# Reshaping a nanobody interface on a YqaJ recombinase domain protein

The surface covered by this nanobody consisted of a short helix, its neighbouring loops and part of a strand on the YqaJ viral recombinase domain-containing protein from 16SrI. All structures and binding effects described here were computed, and experiments would be needed to confirm them.

Target sequence: MFSASLDGYNEKTNTLLEIKCPYVDENNNISSTWNGFFSHQEVPLNYGAQVQCQLYCSQAQFAYFLVYFRDTNYHLVRIYQDNNFINQMITDSKKYLELLHNAKQKLF

Starting nanobody: QVQLVESGGALVQPGGSLRLSCAASGFTFPPTFSRWYRQAPGKEREWVAGMLVSSGVKSYEDSVKGRFTISRDDARNTVYLQMNSLKPEDTAVYYCNVESRRNYWGQGTQVTVSS

Predicted structure:
């Protein structure tokens, strides 16, 4: 049902690694996508959803979410599988596939 | 003992400018983030701006972007918020926040933007 790209998987520890190097402009400003990260270290929602898909598909224990802001320092966050989010994602995907099936039935 | 002391809050007319300062001392571990929050009467405290201490990378809440600038003087261990083109909706108590394994808060400085 779902597929996800695996960028860094460590078989010995059963963990994922996701690395982001966001664009930072000449004035050291970053996109508002990262506002939650700067306010309370929240992983941006789109990247969080991507990592949850990766965790579900790989069944890894957790993912390291590593962010390089420029080339001098990084920040590391551990992301554990969120079963509530995953269950909702599965439910939504099943509804979508059911709607596609029903539409195909009506056409024929 | 970690201490954060904000200063620079004042009454200013719309379109005016203010610079807030947050003097910090007493950290055992190097700070990772320096931030400004604000709380208007009857509202929840909201994040305004943040800076990664190590790299100087900055992020801003959308309504202040282009008007406010966060900066840091490492020698004085002081964080600033330069506020330009001030609007009445910027009226709030402004709080300094520093993350150094834990989150530390100042007591706030009042900014009032009114005719």
């Amino acid at each position: 049902m779902f597929s996800a790209s695996l960028d860094g998987y460590n078989e010995k520890t059963n963990t994922l690694l996701e690395i982001k190097c966001p664009y930072v402009d000449e004035n050291n400003n970053i996109s508002s996508t990262w506002n939650g990260f700067f306010s309370h270290q929240e992983v941006p929602l789109n990247y969080g959803a991507q990592v949850q898909c990766q965790l579900y598909c790989s069944q890894a224990q957790f993912a390291y979410f590593l962010v390089y802001f420029r080339d001098t320092n990084y920040h590391l966050v551990r992301i554990y599988q969120d079963n509530n989010f995953i269950n909702q994602m599965i439910t939504d995907s099943k509804k979508y596939l059911e709607l596609l099936h029903n539409a195909k039935q009506k056409l024929f | 003992q970690v201490q954060l002391v904000e200063s620079g809050g004042a009454l200013v007319q719309p379109g005016g400018s203010l610079r807030l300062s947050c003097a910090a001392s007493g950290f055992t571990f190097p700070p990772t983030f320096s931030r400004w929050y604000r709380q208007a009467p009857g509202k929840e405290r909201e994040w305004v701006a943040g800076m990664l201490v190590s790299s100087g990378v900055k992020s801003y809440e959308d309504s202040v972007k282009g008007r406010f600038t966060i900066s840091r003087d490492d020698a004085r261990n002081t964080v600033y918020l330069q506020m330009n083109s001030l609007k009445p909706e910027d009226t709030a108590v402004y709080y300094c926040n520093v993350e150094s394994r834990r989150n530390y808060w100042g007591q706030g400085t009042q900014v009032t933007v009114s005719s």

Numbering is sequential along each chain, not an antibody scheme. The target helix carried N35, F37, F38 and S39, the strand carried H75, and the loops supplied residues such as I30 and F69. Each round modified the best design so far, initially the starting nanobody.

## Round 1: S54K+S55T

In the binder's CDR2, S54 rested against target N73, while S55 only grazed target N28 and F69. The variant showed essentially unchanged predicted binding and was not kept. K54 added a hydrogen bond to target N73 and T55 reached target D71, but these contacts brought no evident benefit.

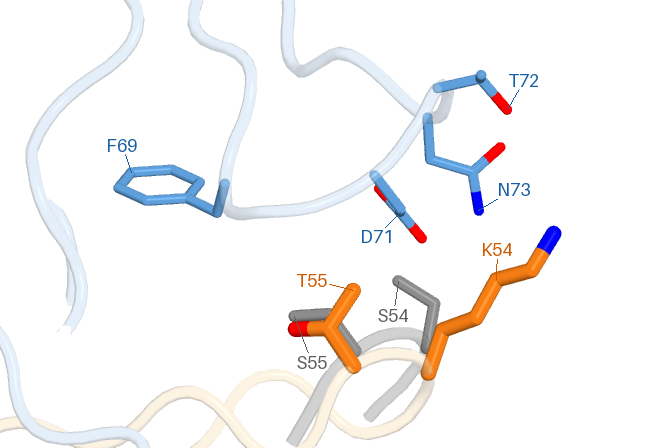
S54K+S55T near target F69, D71 and N73, with old side chains gray, new ones orange and target residues blue. Throughout, dashed lines are the polar contacts of just the one model drawn; some don't hold up in repeat predictions, and the text doesn't count them.

## Round 2: S34M

Binder S34, in CDR1, had no consistent contact with the target. After S34M, the nanobody was predicted to hold on about as tightly as before, so serine stayed. Methionine did not engage the target either, which probably explained the indifference.

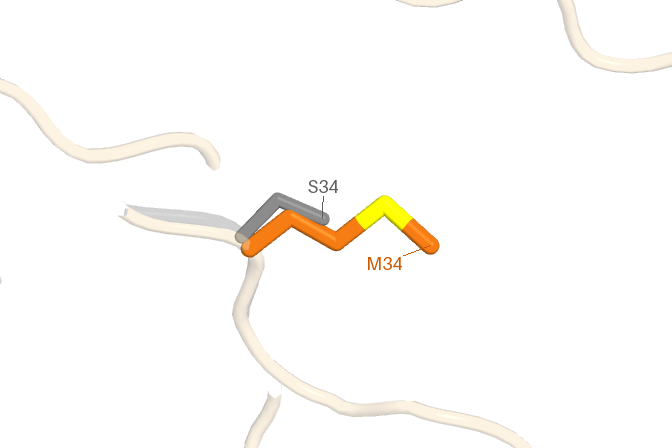
S34M, with no target residue near enough to be drawn.

## Round 3: G50R+S54A

Binder G50 lightly brushed target F38, and S54 lay against target N73. Compared with the best design so far, the variant was modelled to bind far more weakly and was dropped. It could not be placed reliably on the target. Arginine may have lacked room beside target F38, though its effect was not isolated.

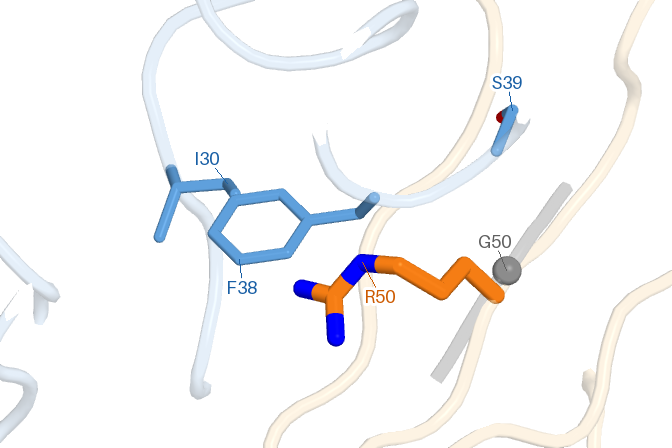
G50R with target I30, F38 and S39.

## Round 4: F33R

The ring of F33, in the binder's CDR1, sat among target F37, F38, Q41 and H75. On evaluation, F33R was predicted to bind more weakly, and phenylalanine stayed. No dependable binding geometry emerged. A flexible, charged side chain was probably a poor replacement for a ring in this largely aromatic patch.

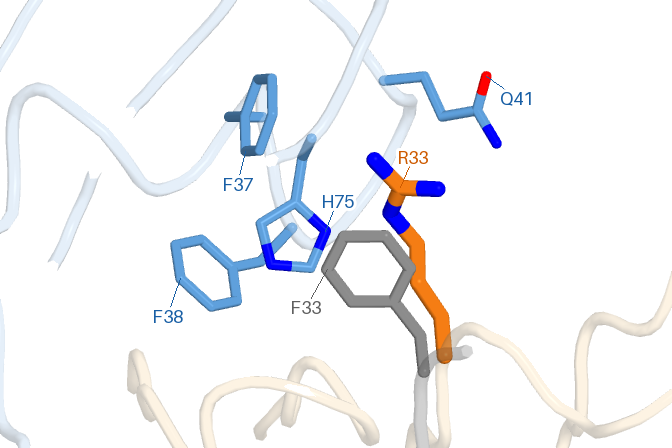
F33R with target F37, F38, Q41 and H75.

## Round 5: S54K

Binder S54, which leaned on target N73, was now replaced alone. The change was about neutral for computed binding and was not retained. Lysine lay against the same asparagine, suggesting a peripheral position with space for a long side chain but little to gain from it.

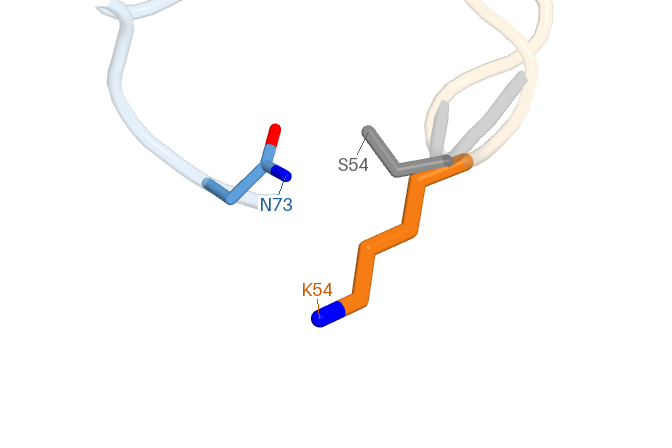
S54K beside target N73.

## Round 6: S54Y+V57W

Binder S54 touched target N73, while V57 nestled among target V24, I30, F38 and F69. The nanobody bearing both aromatics was expected to stick far worse than the best design so far and was discarded. Its placement was uncertain. Since position 54 had accepted lysine, the likelier cause was tryptophan overfilling the hydrophobic site around 57.

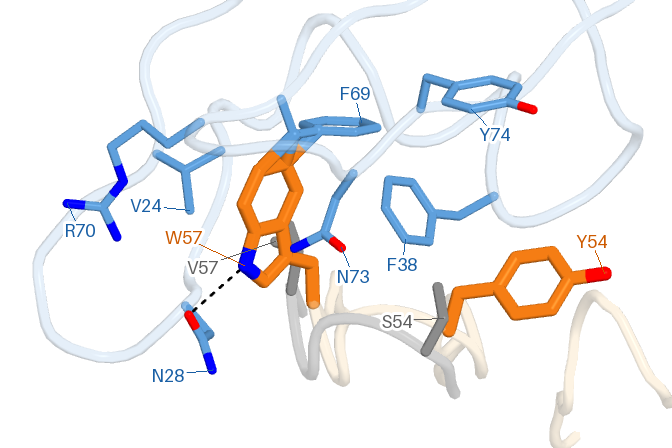
S54Y+V57W with target V24, F38, F69 and N73.

## Round 7: F33S+S59D

Binder F33 occupied the aromatic patch, and S59 hydrogen-bonded to target N35 while touching target F38. The variant showed much poorer predicted binding and was rejected. With no trustworthy complex to inspect, either substitution could have been responsible: serine removed a broad nonpolar surface, and aspartate brought a charge close to a phenyl ring.

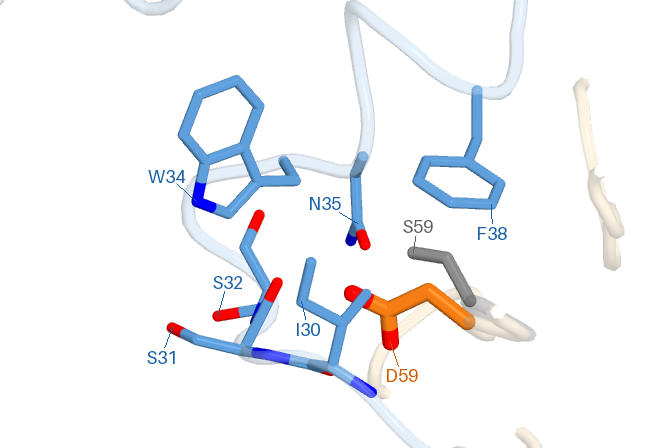
S59D, overlaid on the earlier design's pose, with target I30, W34, N35 and F38.

## Round 8: S54L+G56A

Binder S54 contacted target N73, and G56 skimmed target N28. After S54L+G56A, the modelled grip was about as tight as before, and neither substitution was kept. Leucine and alanine reproduced the old contacts, so the extra carbon apparently found little to bury against these polar residues.

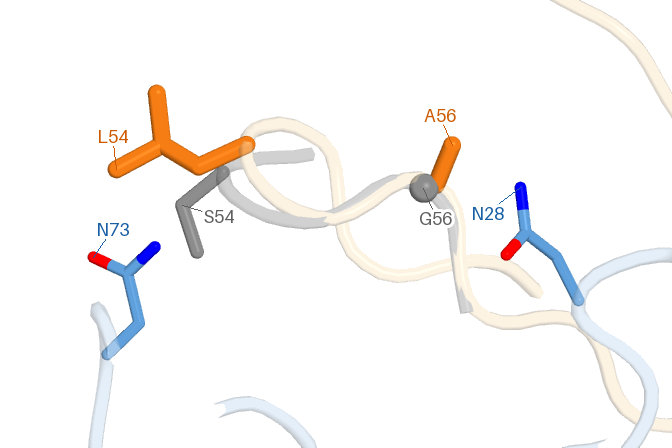
S54L+G56A with target N28 and N73.

## Round 9: K58F+E99T

Binder K58 formed main-chain hydrogen bonds with the backbone of target N28 and I30, and E99 in CDR3 hydrogen-bonded to target Q41. Against the best design so far, predicted binding was far weaker, and the pair was dropped. The variant had no well-defined docking position. Threonine may have been too short to reach target Q41, or phenylalanine may have disturbed the backbone pairing.

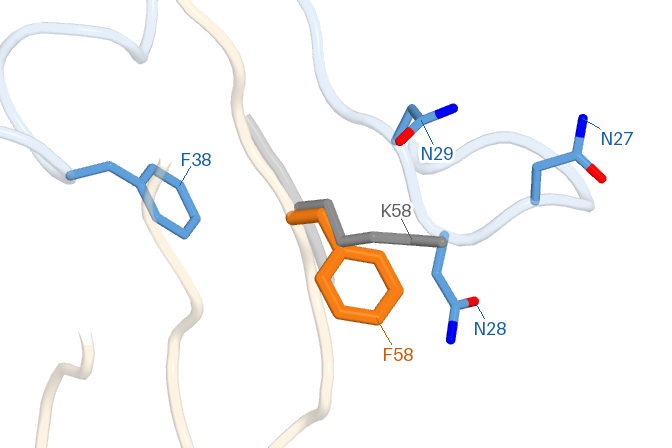
K58F with target N27, N28, N29 and F38.

## Round 10: F29S

Binder F29, in CDR1, made no lasting contact with the target. When evaluated, F29S was computed to bind about as strongly as the best design so far, which stayed in place. Serine also had no steady partner, suggesting that this position lay outside the interface.

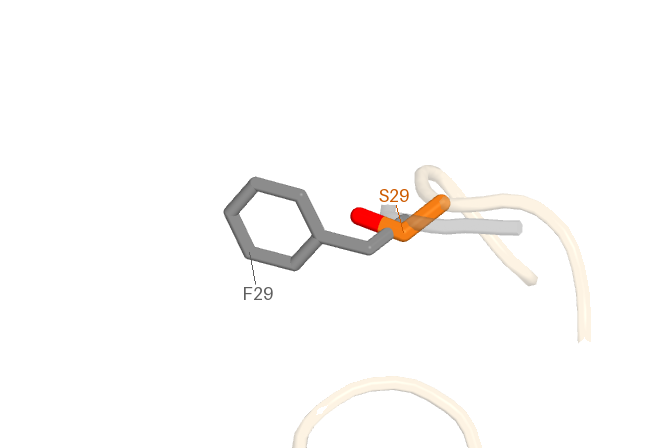
F29S, with no target residue within drawing distance.

## Round 11: L52I+S55F

Binder L52 pressed against target F38 and F69, while S55 scarcely met target N28 and F69. The change badly hurt predicted binding and was not adopted. No convincing arrangement of the complex was found. Isoleucine's branch near the backbone, phenylalanine's bulk, or both may have kept CDR2 from seating.

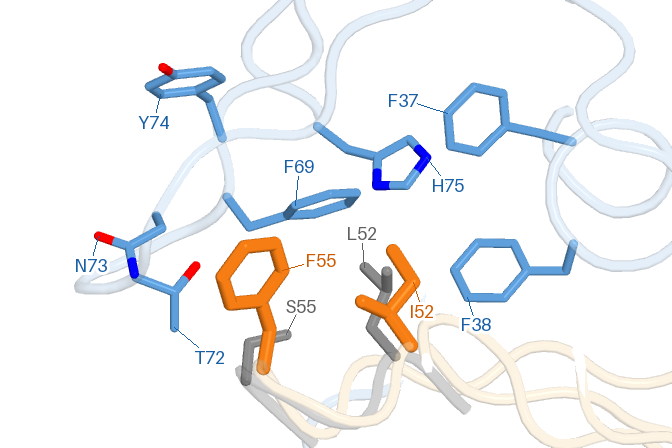
L52I+S55F with target F38, F69, N73 and H75.

## Round 12: F33W

Binder F33 still lay among target F37, F38, Q41 and H75. The nanobody bearing F33W was predicted to stick better and became the best design so far.

Tryptophan contacted target F37, F38 and H75, and its larger ring probably covered them more fully. Elsewhere, binder S55 gained a hydrogen bond to the backbone of target F69. Binder L52 lost contact with target F38, S54 came off target N73, and E99 gave up its bond to target Q41, suggesting that the interface had resettled.

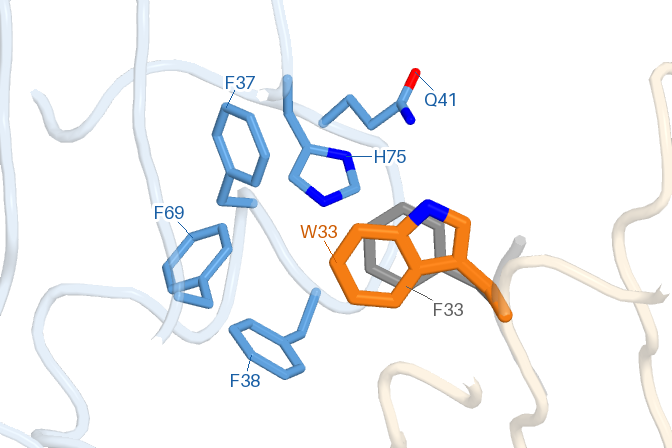
F33W with target F37, F38, Q41, F69 and H75.

## Round 13: L52Y+S55T

With W33 in place, binder L52 touched target F69 and H75, while S55 bonded to the target's F69 backbone and rested on its D71. The variant showed roughly unchanged predicted binding and was not carried forward.

Y52 added contact with target F38 and a hydrogen bond to the backbone of target Y74, and T55 added a main-chain bond to target N28. Binder S54 switched its bond from target D71 to N73, W33 reached target F69, and E99 regained target Q41. The richer contacts did not explain the flat result.

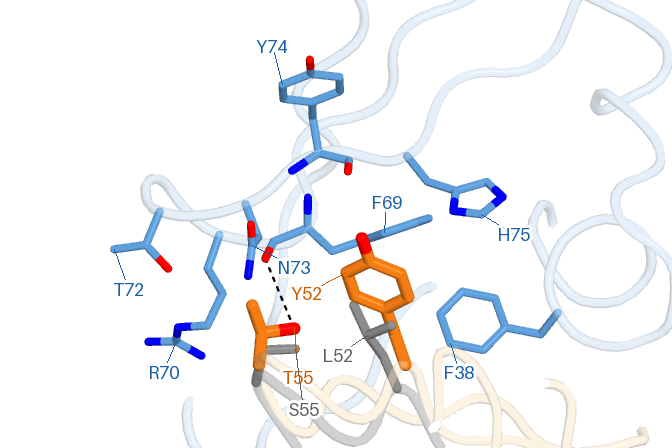
L52Y+S55T with target F38, F69, Y74 and H75.

## Round 14: S55T+S59A

Binder S55 engaged the target's F69 backbone and D71, and S59 bonded to target N35 beside target F38. After S55T+S59A, the nanobody was predicted to hold on more tightly, and both substitutions joined F33W in the best design so far.

T55 preserved serine's contacts, added packing against target R70 and bonded through its backbone to target N28. A59 lost the bond to target N35 but stayed against target F38. Threonine's methyl may have steadied the loop, and alanine may have suited its nonpolar neighbour, but their shares were not separated.

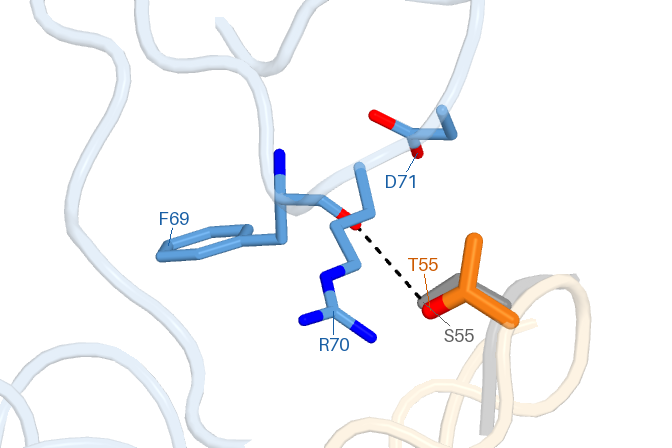
S55T with target F69, R70 and D71.

## Round 15: T55S+V57I

Binder T55 bridged target N28 and the F69 to D71 stretch, and V57 sat among target V24, I30, F38 and F69. Relative to the best design so far, the variant was modelled to bind more weakly and was set aside.

I57 retained valine's partners, whereas S55 merely brushed target N28. Losing threonine's network was the likelier cause, apparently outweighing the binder's renewed contacts with target Q41 and N73.

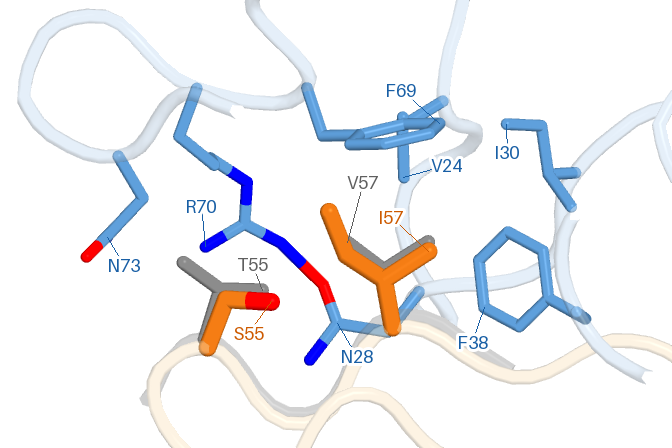
T55S+V57I with target V24, N28, I30, F38 and F69.

## Round 16: T55W+V57W

Binder T55 hydrogen-bonded to the target loops, next to V57 in its hydrophobic site. On evaluation, the double tryptophan variant was predicted to bind far more weakly and was discarded. Its position on the target was unresolved. Such large rings probably could not fit where compact side chains had sat, consistent with round 6.

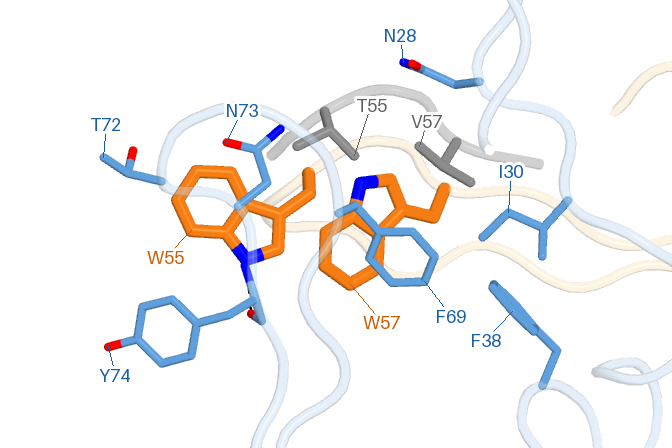
T55W+V57W with target N28, I30, F38 and F69.

## Round 17: L52P

Binder L52 lay against target F69 and H75. The proline substitution severely hurt computed binding, so leucine stayed.

P52 touched target F38 and H75 but not F69. Nearby, binder T55 lost its hydrogen bonds to target N28 and F69 and its contact with target D71. Proline restricts the backbone and lacks an amide hydrogen, so it probably distorted CDR2.

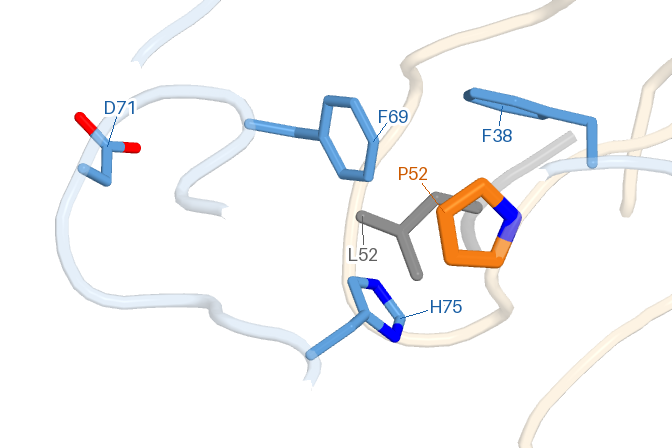
L52P with target F38, F69, D71 and H75.

## Round 18: T55I+V57M

Binder T55 offered its hydroxyl to the backbone of target F69, and V57 contacted target V24, I30, F38 and F69. The nanobody bearing T55I+V57M was expected to stick far worse and was rejected.

I55 made main-chain bonds to target N28 and R70 but had no hydroxyl for target F69. M57 kept valine's partners, yet binder K58 lost its bond to the target's N27 backbone and its packing against target N28. The missing hydroxyl or the longer methionine could have shifted the loop.

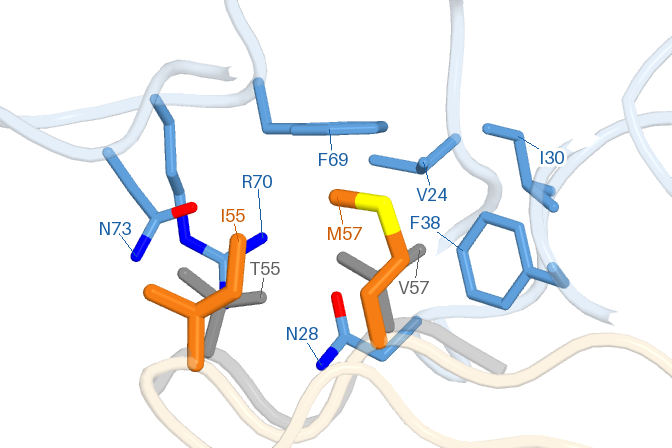
T55I+V57M with target N28, I30, F38, F69 and R70.

## Round 19: L52Y+V57I

Binder L52 rested on target F69 and H75, and V57 on target V24, I30, F38 and F69. The variant showed better predicted binding, and both substitutions were kept.

Y52 lay against target F38, F69, D71 and H75 and hydrogen-bonded to D71 and H75, while I57 extended valine's contacts to target R70. Tyrosine plausibly suited this boundary between aromatic and polar surface. Each substitution had appeared earlier in a pair that brought no gain, so the benefit may have depended on their combination or their neighbours.

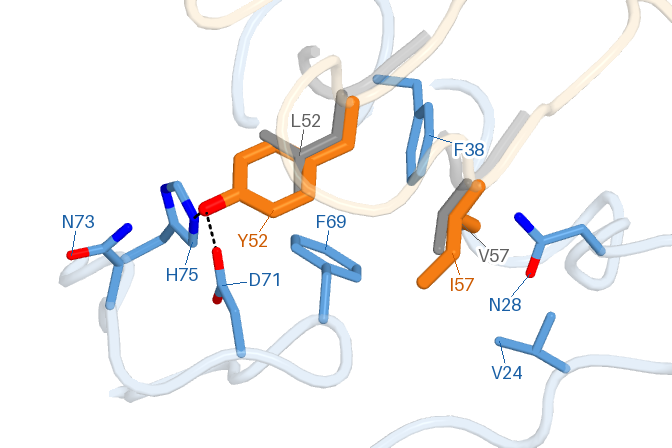
L52Y+V57I with target V24, F38, F69, D71 and H75.

## F33W+L52Y+S55T+V57I+S59A together

The overall best design carried these five substitutions and was predicted to bind far better than the starting nanobody, with a confidently modelled interface.

Final nanobody: QVQLVESGGALVQPGGSLRLSCAASGFTFPPTWSRWYRQAPGKEREWVAGMYVSTGIKAYEDSVKGRFTISRDDARNTVYLQMNSLKPEDTAVYYCNVESRRNYWGQGTQVTVSS

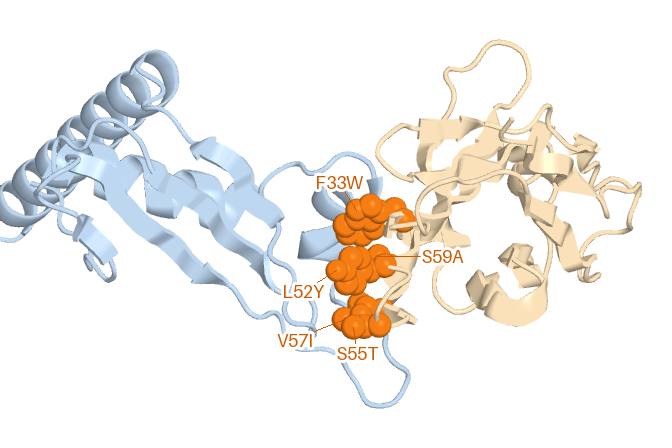
The whole final complex, with the target pale blue, the binder pale orange and side chains that differ from the start as orange spheres.

The predictions favoured a binder that surrounded target F38 and F69 with closely fitted side chains: a broad aromatic at binder position 33, a tyrosine able to pack and hydrogen-bond at 52, a branched aliphatic at 57 and a small residue at 59. Threonine at 55 linked the target loops through its hydroxyl and backbone. Only F33W was shown to improve the prediction on its own.

Around this core, binder K58 paired with the backbone of target N28 and I30, binder R35 and Y37 bonded to the target helix backbone, and the main chain of binder Y60 held target N35. Substitutions at binder positions 29, 34 and 54 offered little.

The predictions argued against arginine at binder position 33 and proline at 52. With less certainty, because the substitutions came in pairs, they also disfavoured arginine at 50, large aromatics at 55 or 57, loss of the hydroxyl at 55, and the combinations F33S+S59D and K58F+E99T.